Student: The target is a BolA family transcriptional regulator from a Marinimicrobia bacterium.

Target sequence: MLDQIEKQIRANLDVSHFEIRDDSEMHSGHSGNSSGGGHFTALIVSADFHGLPLLKRHRLVYHALGDLMGGSIHAFSMKTLTPDEIDSD

Starting nanobody: QVQLQESGGGLVQPGGSLRLSCAASGFTSNVLGMSWVRQAPGEGREWVSSISFFFGNTYYADSVKGRFTIARDNVKNTLYLLMDSLKSDDTAVYYCARLSNNGRSIISWGQGTQVTVSS

Structure prediction before any mutation:
Amino acid sequence: MLDQIEKQIRANLDVSHFEIRDDSEMHSGHSGNSSGGGHFTALIVSADFHGLPLLKRHRLVYHALGDLMGGSIHAFSMKTLTPDEIDSD
Amino acid sequence: QVQLQESGGGLVQPGGSLRLSCAASGFTSNVLGMSWVRQAPGEGREWVSSISFFFGNTYYADSVKGRFTIARDNVKNTLYLLMDSLKSDDTAVYYCARLSNNGRSIISWGQGTQVTVSS
């Protein structure tokens, strides 16, 4: 699943750095009818975020994920940076 | 400008241990992670280990797994490489580096620290 998410994002955005973690849990106390969808957290560095406020950056990522959102992905938390927002040498 | 200063190298017998330190200064707000790289005489740079700052994950080259440990002290802004079970093949100048926006390590302006494991 993690590889599919990265592939989908890289196919749609110019990504210079990507990290993702599966934060999904199986608990008897969670919603009893959840049959699919995971919780993921990602760090995404992309030149495509340049000039965009946070909401628009997130919108680009949701668009890139497409049908995975609401299917295989129940929740997607993200930190979105441009390359020039990373410390330069 | 980020400045990195390596220390802790020395001469050690095979099977010995060393702890390398890297003092970091001049960084701003977004640092993705840091790495150790090494260079033996007449050879190219070899990645040794990395630590990711976002999730705190650690990564190791196969040649050092189980023997080396990367650690970070956020209070002191210091990166460590704990080296155990040293072998002659570990002889090199060790550099700390930070990850750039494309995930590659960038070597500091420092001279590195020499590790010599005599056979």

All structures and binding effects here are predictions, with no binder made or tested.

The first mutant swaps F to E at position 55 in the binder's CDR2 and G to S at 103 in CDR3. F55 rests against target E19, I20, R21 and T41, while G103 grazes target H17. What happens?

Tutor: It scores far below the start, with no reliable binding pose. Replacing an aromatic ring with an acid beside target E19 may cost packing and add repulsion, though neither swap is isolated.

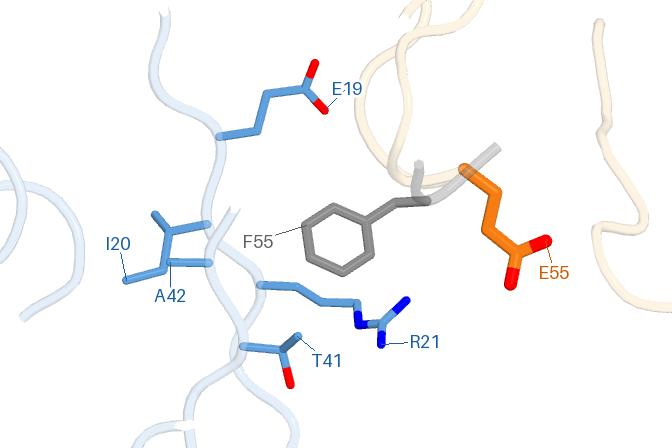
F to E at 55 near target E19, I20, R21 and T41, with the old side chain gray, the new orange and the target blue. The close-ups each come from a single predicted structure, whose polar contacts are dashed; a bond that most other predictions lack is treated as absent in the text.

Student: What about N to A at position 101 and N to G at 102, in CDR3? N101 lies against target P83 and I86, and N102 brushes target S16.

Tutor: The pair is predicted to be neutral, so the start stays. A101 touches only target I86, suggesting that neither asparagine is essential.

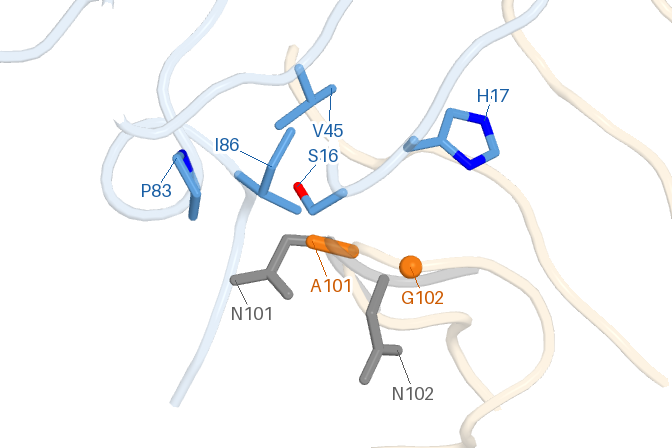
N to A at 101 and N to G at 102, near target S16, P83 and I86.

Student: Next come S to V at position 29 in CDR1 and N to S at 102. The originals only skim target D87 and S16, respectively.

Tutor: This mutant scores far below the start and cannot be placed confidently. Such faint contacts don't explain the drop.

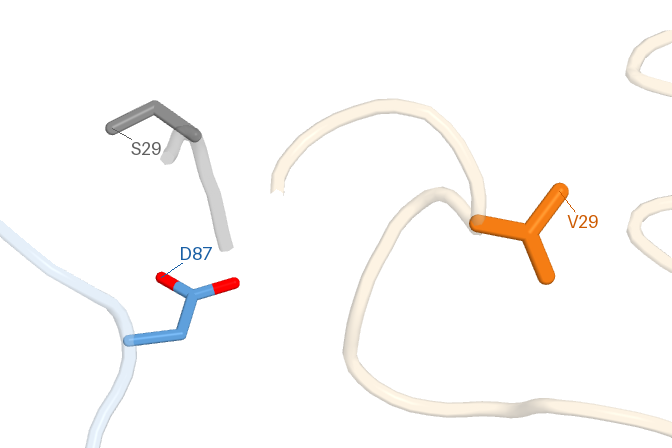
S to V at 29, overlaid on the earlier pose near target D87.

Student: And F to D at position 27 in CDR1, with R to Y at 98 in CDR3? F27 grazes target D87. R98 forms salt bridges with target D87 and D89 and hydrogen bonds to the backbone of D87 and S88.

Tutor: That is predicted to be strongly deleterious, and no dependable pose emerges. Removing a positive charge and adding a negative one probably suits the target's acidic tail poorly.

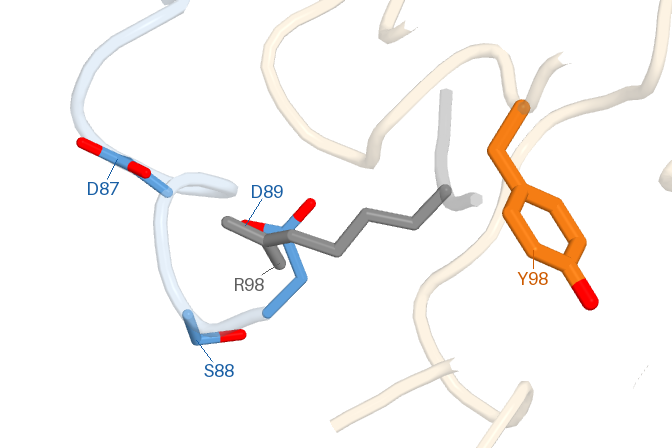
R to Y at 98, near target D87, S88 and D89.

Student: Now N to R at position 57 in CDR2, and N to S at 101? N57 has no stable partner, while N101 meets target P83 and I86.

Tutor: This scores far above the start and becomes the running best, carrying both swaps forward. R57 hydrogen bonds to the backbone of target I20. S101 preserves the packing and bonds to target D87 through backbone and side chain. Binder T28 also gains bonds to target D89, and binder R98 to the backbone of target I86. A small hydroxyl may seat the tail better, but either swap could contribute.

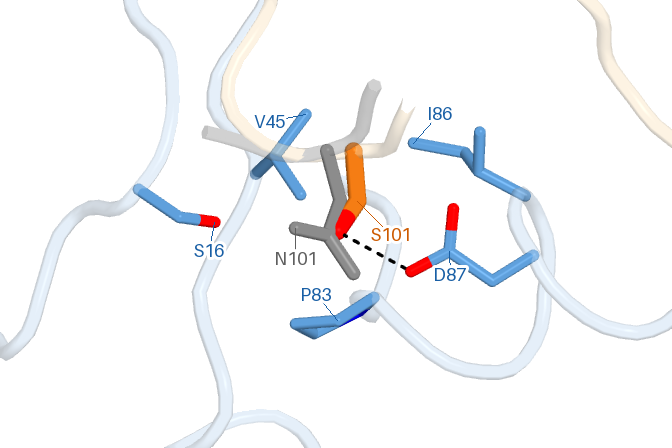
N to S at 101, near target P83, I86 and D87.

Student: How about S to K at position 101 and I to K at 107, both in CDR3? S101 holds target P83, I86 and D87, and I107 brushes that same D87.

Tutor: It scores below the running best. K101 merely skims target S16 and S88, K107 skims target D89, and binder T28 and R98 lose their added bonds, despite new CDR1 contacts with target D87. Positive charge apparently cannot replace a close fit.

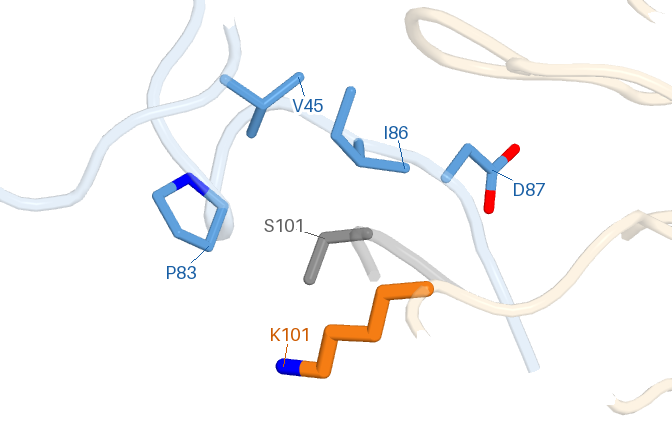
S to K at 101, near target P83, I86 and D87.

Student: Take F to W at position 54 in CDR2, with N to V at 102. F54 nestles against target T41, A42, L43 and K79, and N102 grazes target S16 and H17.

Tutor: The prediction is strongly deleterious. W54 retains only target L43 and K79, and V102 has no lasting contact. The larger ring may fit this strand surface poorly.

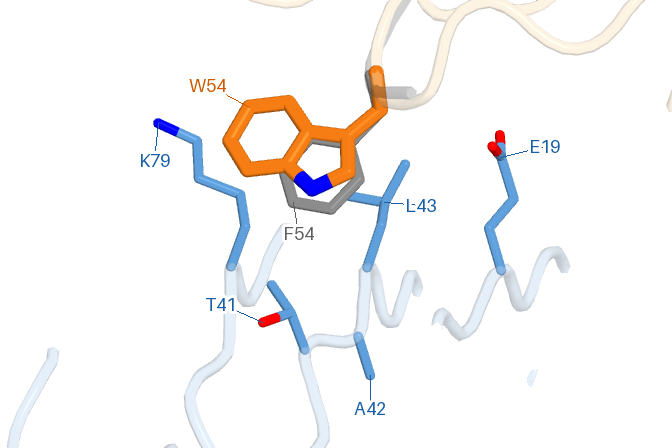
F to W at 54, near target T41, A42, L43 and K79.

Student: What of F to H at position 55 and G to K at 103? F55 covers target E19 through R21 and T41, while G103 just reaches target H17.

Tutor: The mutant scores far below the running best, without a trustworthy pose. Histidine may be too polar for that patch, or lysine may disturb the loop.

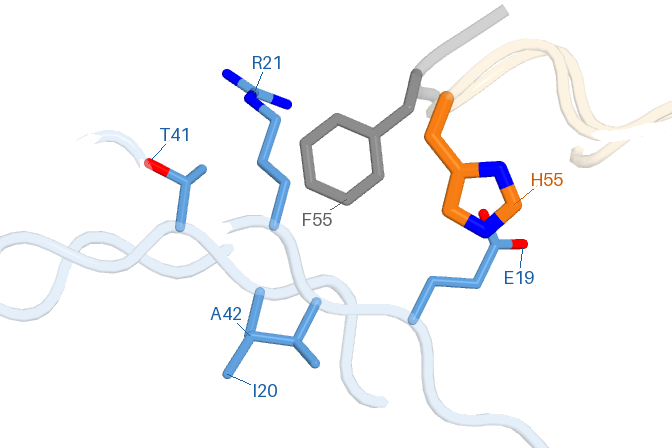
F to H at 55, near target E19, I20, R21 and T41.

Student: Then L to V at position 32 in CDR1, and S to D at 101? L32 contacts target H17, V45 and I86, and S101 bonds to target D87.

Tutor: Together they are predicted to be highly deleterious, leaving the pose uncertain. Valine may fall short of leucine's partners, and aspartate may repel the acidic tail.

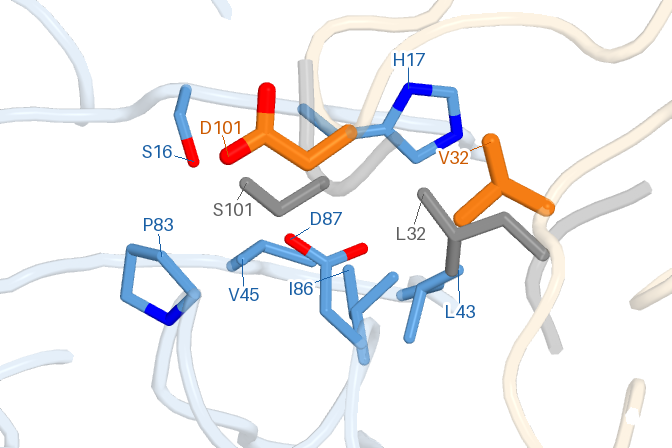
S to D at 101 and L to V at 32, near target H17, V45, I86 and D87.

Student: Next are V to T at position 31 in CDR1 and R to N at 57. V31 has no stable contact, while R57 bonds to target I20's backbone.

Tutor: This scores below the running best. T31 brushes target D89 and binder R98 gains a salt bridge there, but N57 loses the backbone bond, which might contribute.

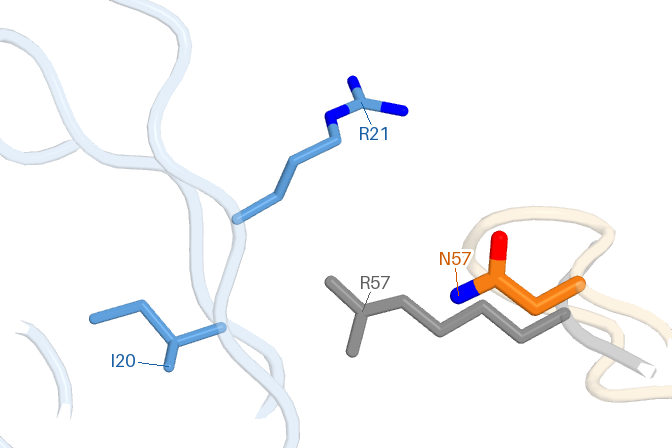
R to N at 57, near target I20 and R21.

Student: Suppose R to N at position 57 comes with I to S at 106 in CDR3. R57 holds target I20, and I106 has no regular partner.

Tutor: That is predicted to be neutral, and the running best stays. Neither new residue makes steady contact, while binder S101 gains a backbone bond to target S16. The arginine looks dispensable here, hinting that S101 supplies much of the earlier gain.

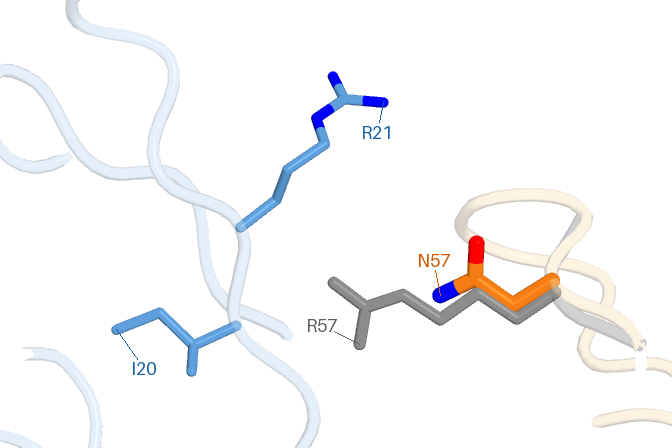
R to N at 57, beside target I20 and R21.

Student: And R to I at position 57, with N to G at 102? R57 bonds to target I20, and N102 skims target S16 and H17.

Tutor: The pair scores below the running best. G102 keeps those light touches, while I57 loses contact. Since that bond can be spared, a hydrophobic residue left exposed or a looser CDR3 may be responsible.

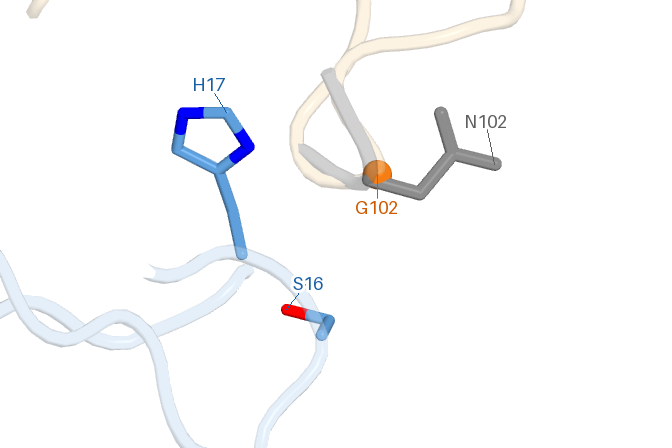
N to G at 102, near target S16 and H17.

Student: What if R to I at position 57 joins S to F at 29? Alongside R57's bond to target I20, S29 now bonds to target D89 and the backbone of target I86.

Tutor: A strongly deleterious effect is predicted, with no convincing pose. Phenylalanine lacks serine's hydroxyl and may crowd the tail, adding to any cost at 57.

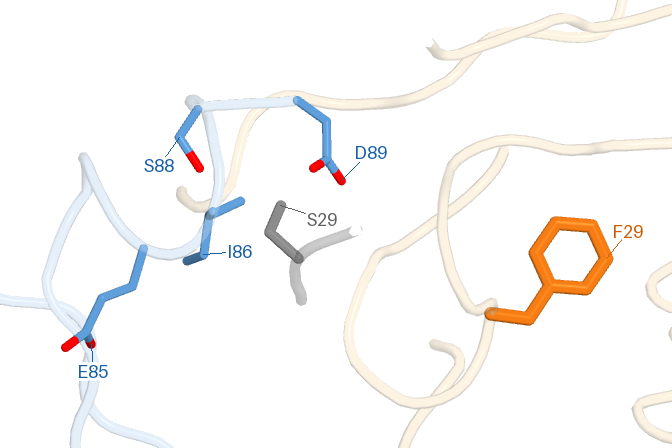
S to F at 29, overlaid on the earlier pose near target I86 and D89.

Student: Consider S to Y at position 101 and N to H at 102. S101 engages target P83, I86 and D87, and N102 brushes target S16 and H17.

Tutor: It scores below the running best. Y101 spreads across target S16, P83, I86 and D87 but loses the side-chain bond, and H102 grazes target D87. Binder T28 and R98 each lose a bond, although R98 gains a salt bridge to target D89. Bulk may shift the tail.

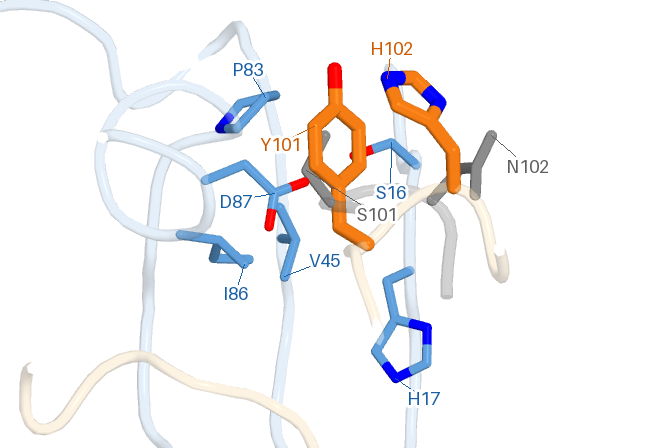
S to Y at 101 and N to H at 102, near target S16, P83, I86 and D87.

Student: From those same contacts, what about S to K at position 101 and N to L at 102?

Tutor: This one scores far below the running best. K101 keeps only target I86, L102 has no stable partner, and binder T28 and R98 lose bonds to the tail. Both mutants with lysine here shed those bonds, suggesting it fits poorly.

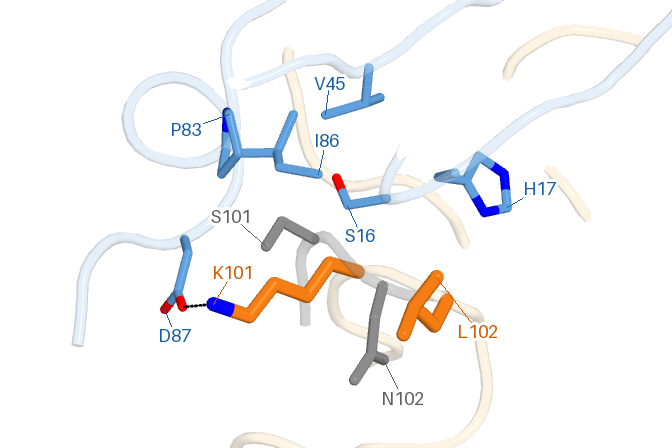
S to K at 101 and N to L at 102, near target S16, P83, I86 and D87.

Student: Now L to A at position 99 and G to R at 103, in CDR3? L99 makes no lasting target contact, and G103 grazes target H17.

Tutor: They are predicted to be deleterious. Local contacts are unchanged, but binder T28 and R98 each lose a bond to the tail, perhaps through altered loop shape.

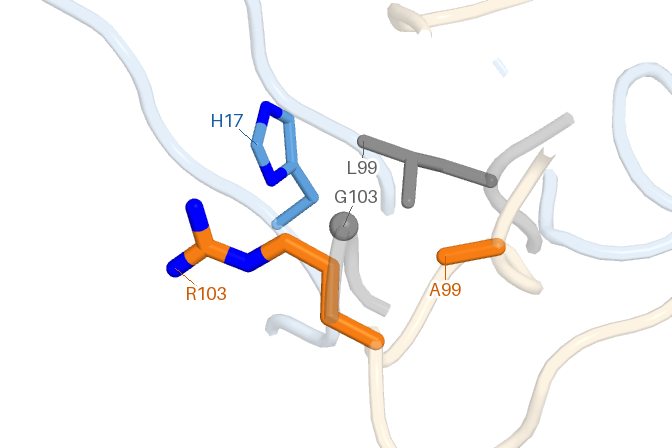
G to R at 103 and L to A at 99, with target H17.

Student: What about V to T at position 31 with S to H at 52 in CDR2? V31 lacks a steady partner, and S52 hydrogen bonds to target E19.

Tutor: It scores above the running best, and both swaps carry forward. H52 lies against target E19 in place of the bond, T31 brushes target D89, and binder T28 loses its backbone bond there. Histidine's broader surface may help, since T31 also appears in a losing mutant, but neither swap is isolated.

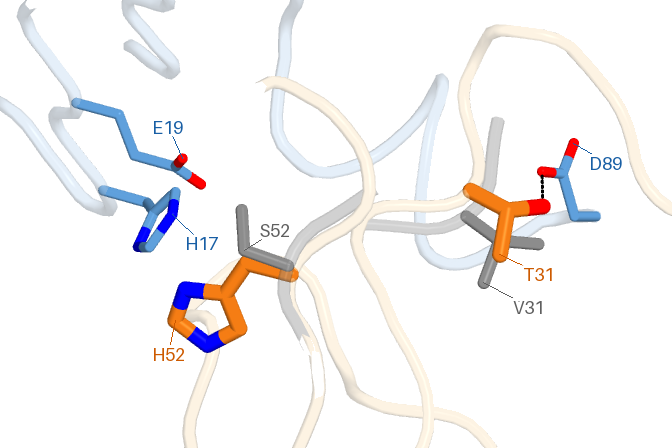
S to H at 52 and V to T at 31, near target H17, E19 and D89.

Student: And N to E at position 30 in CDR1, with R to I at 98? N30 touches target L81 and bonds to the backbone of target E85, while R98 bonds to that of target I86.

Tutor: The mutant scores far below the running best and has no reliable pose. It probably sacrifices backbone bonds while bringing negative charge toward the acidic tail.

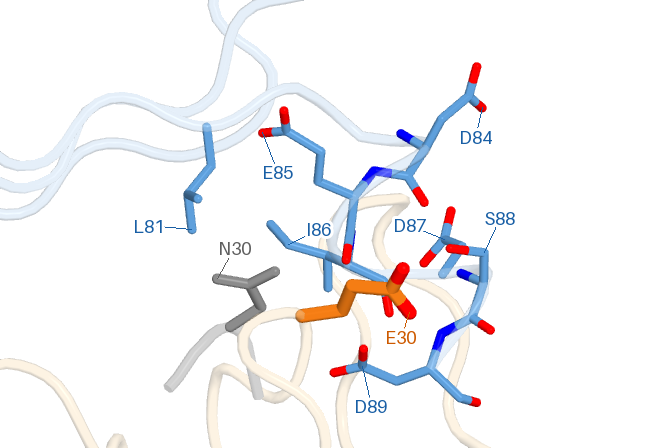
N to E at 30, overlaid on the earlier pose near target L81, E85 and I86.

Student: How do T to I at position 31 and F to I at 55 fare? T31 skims target D89, and F55 covers target E19, I20, R21 and T41.

Tutor: They are predicted to be deleterious. I31 loses contact. I55 keeps target E19 and R21, adding a backbone bond to the former, but leaves target I20 and T41, and binder R57 loses its bond. Isoleucine seemingly covers less than the flat ring.

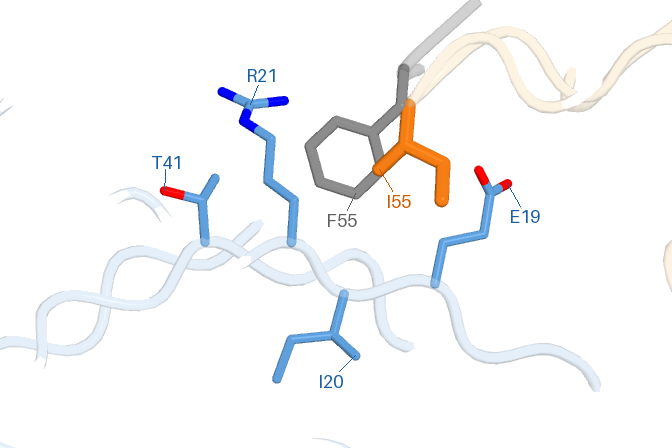
F to I at 55, near target E19, I20, R21 and T41.

Student: Which design is best overall?

Tutor: The one with V to T at 31, S to H at 52, N to R at 57 and N to S at 101. It scores far above the start, with a moderately confident predicted interface.

Final sequence: QVQLQESGGGLVQPGGSLRLSCAASGFTSNTLGMSWVRQAPGEGREWVSSIHFFFGRTYYADSVKGRFTIARDNVKNTLYLLMDSLKSDDTAVYYCARLSSNGRSIISWGQGTQVTVSS

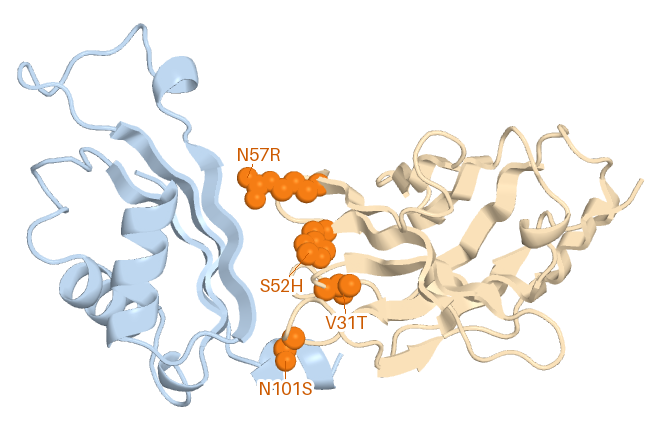
The final complex, with the target pale blue, the binder pale orange and changed side chains as orange spheres.

Student: So what does this target want from a binder?

Tutor: Against the target's strands, the predictions favor phenylalanines at binder positions 54 and 55, with histidine at 52 against target E19 and leucine at 32 spanning target H17 and I86. Arginine at 57 reaches the backbone of target I20 but seems less essential.

Along the acidic tail, they favor hydrogen bond donors: binder T28, N30, R98 and a compact serine at 101. They disfavor acids facing that tail, bulk at 29 or 101, long basic residues at 103, and replacing either phenylalanine. Because the swaps come in pairs, each preference remains an inference.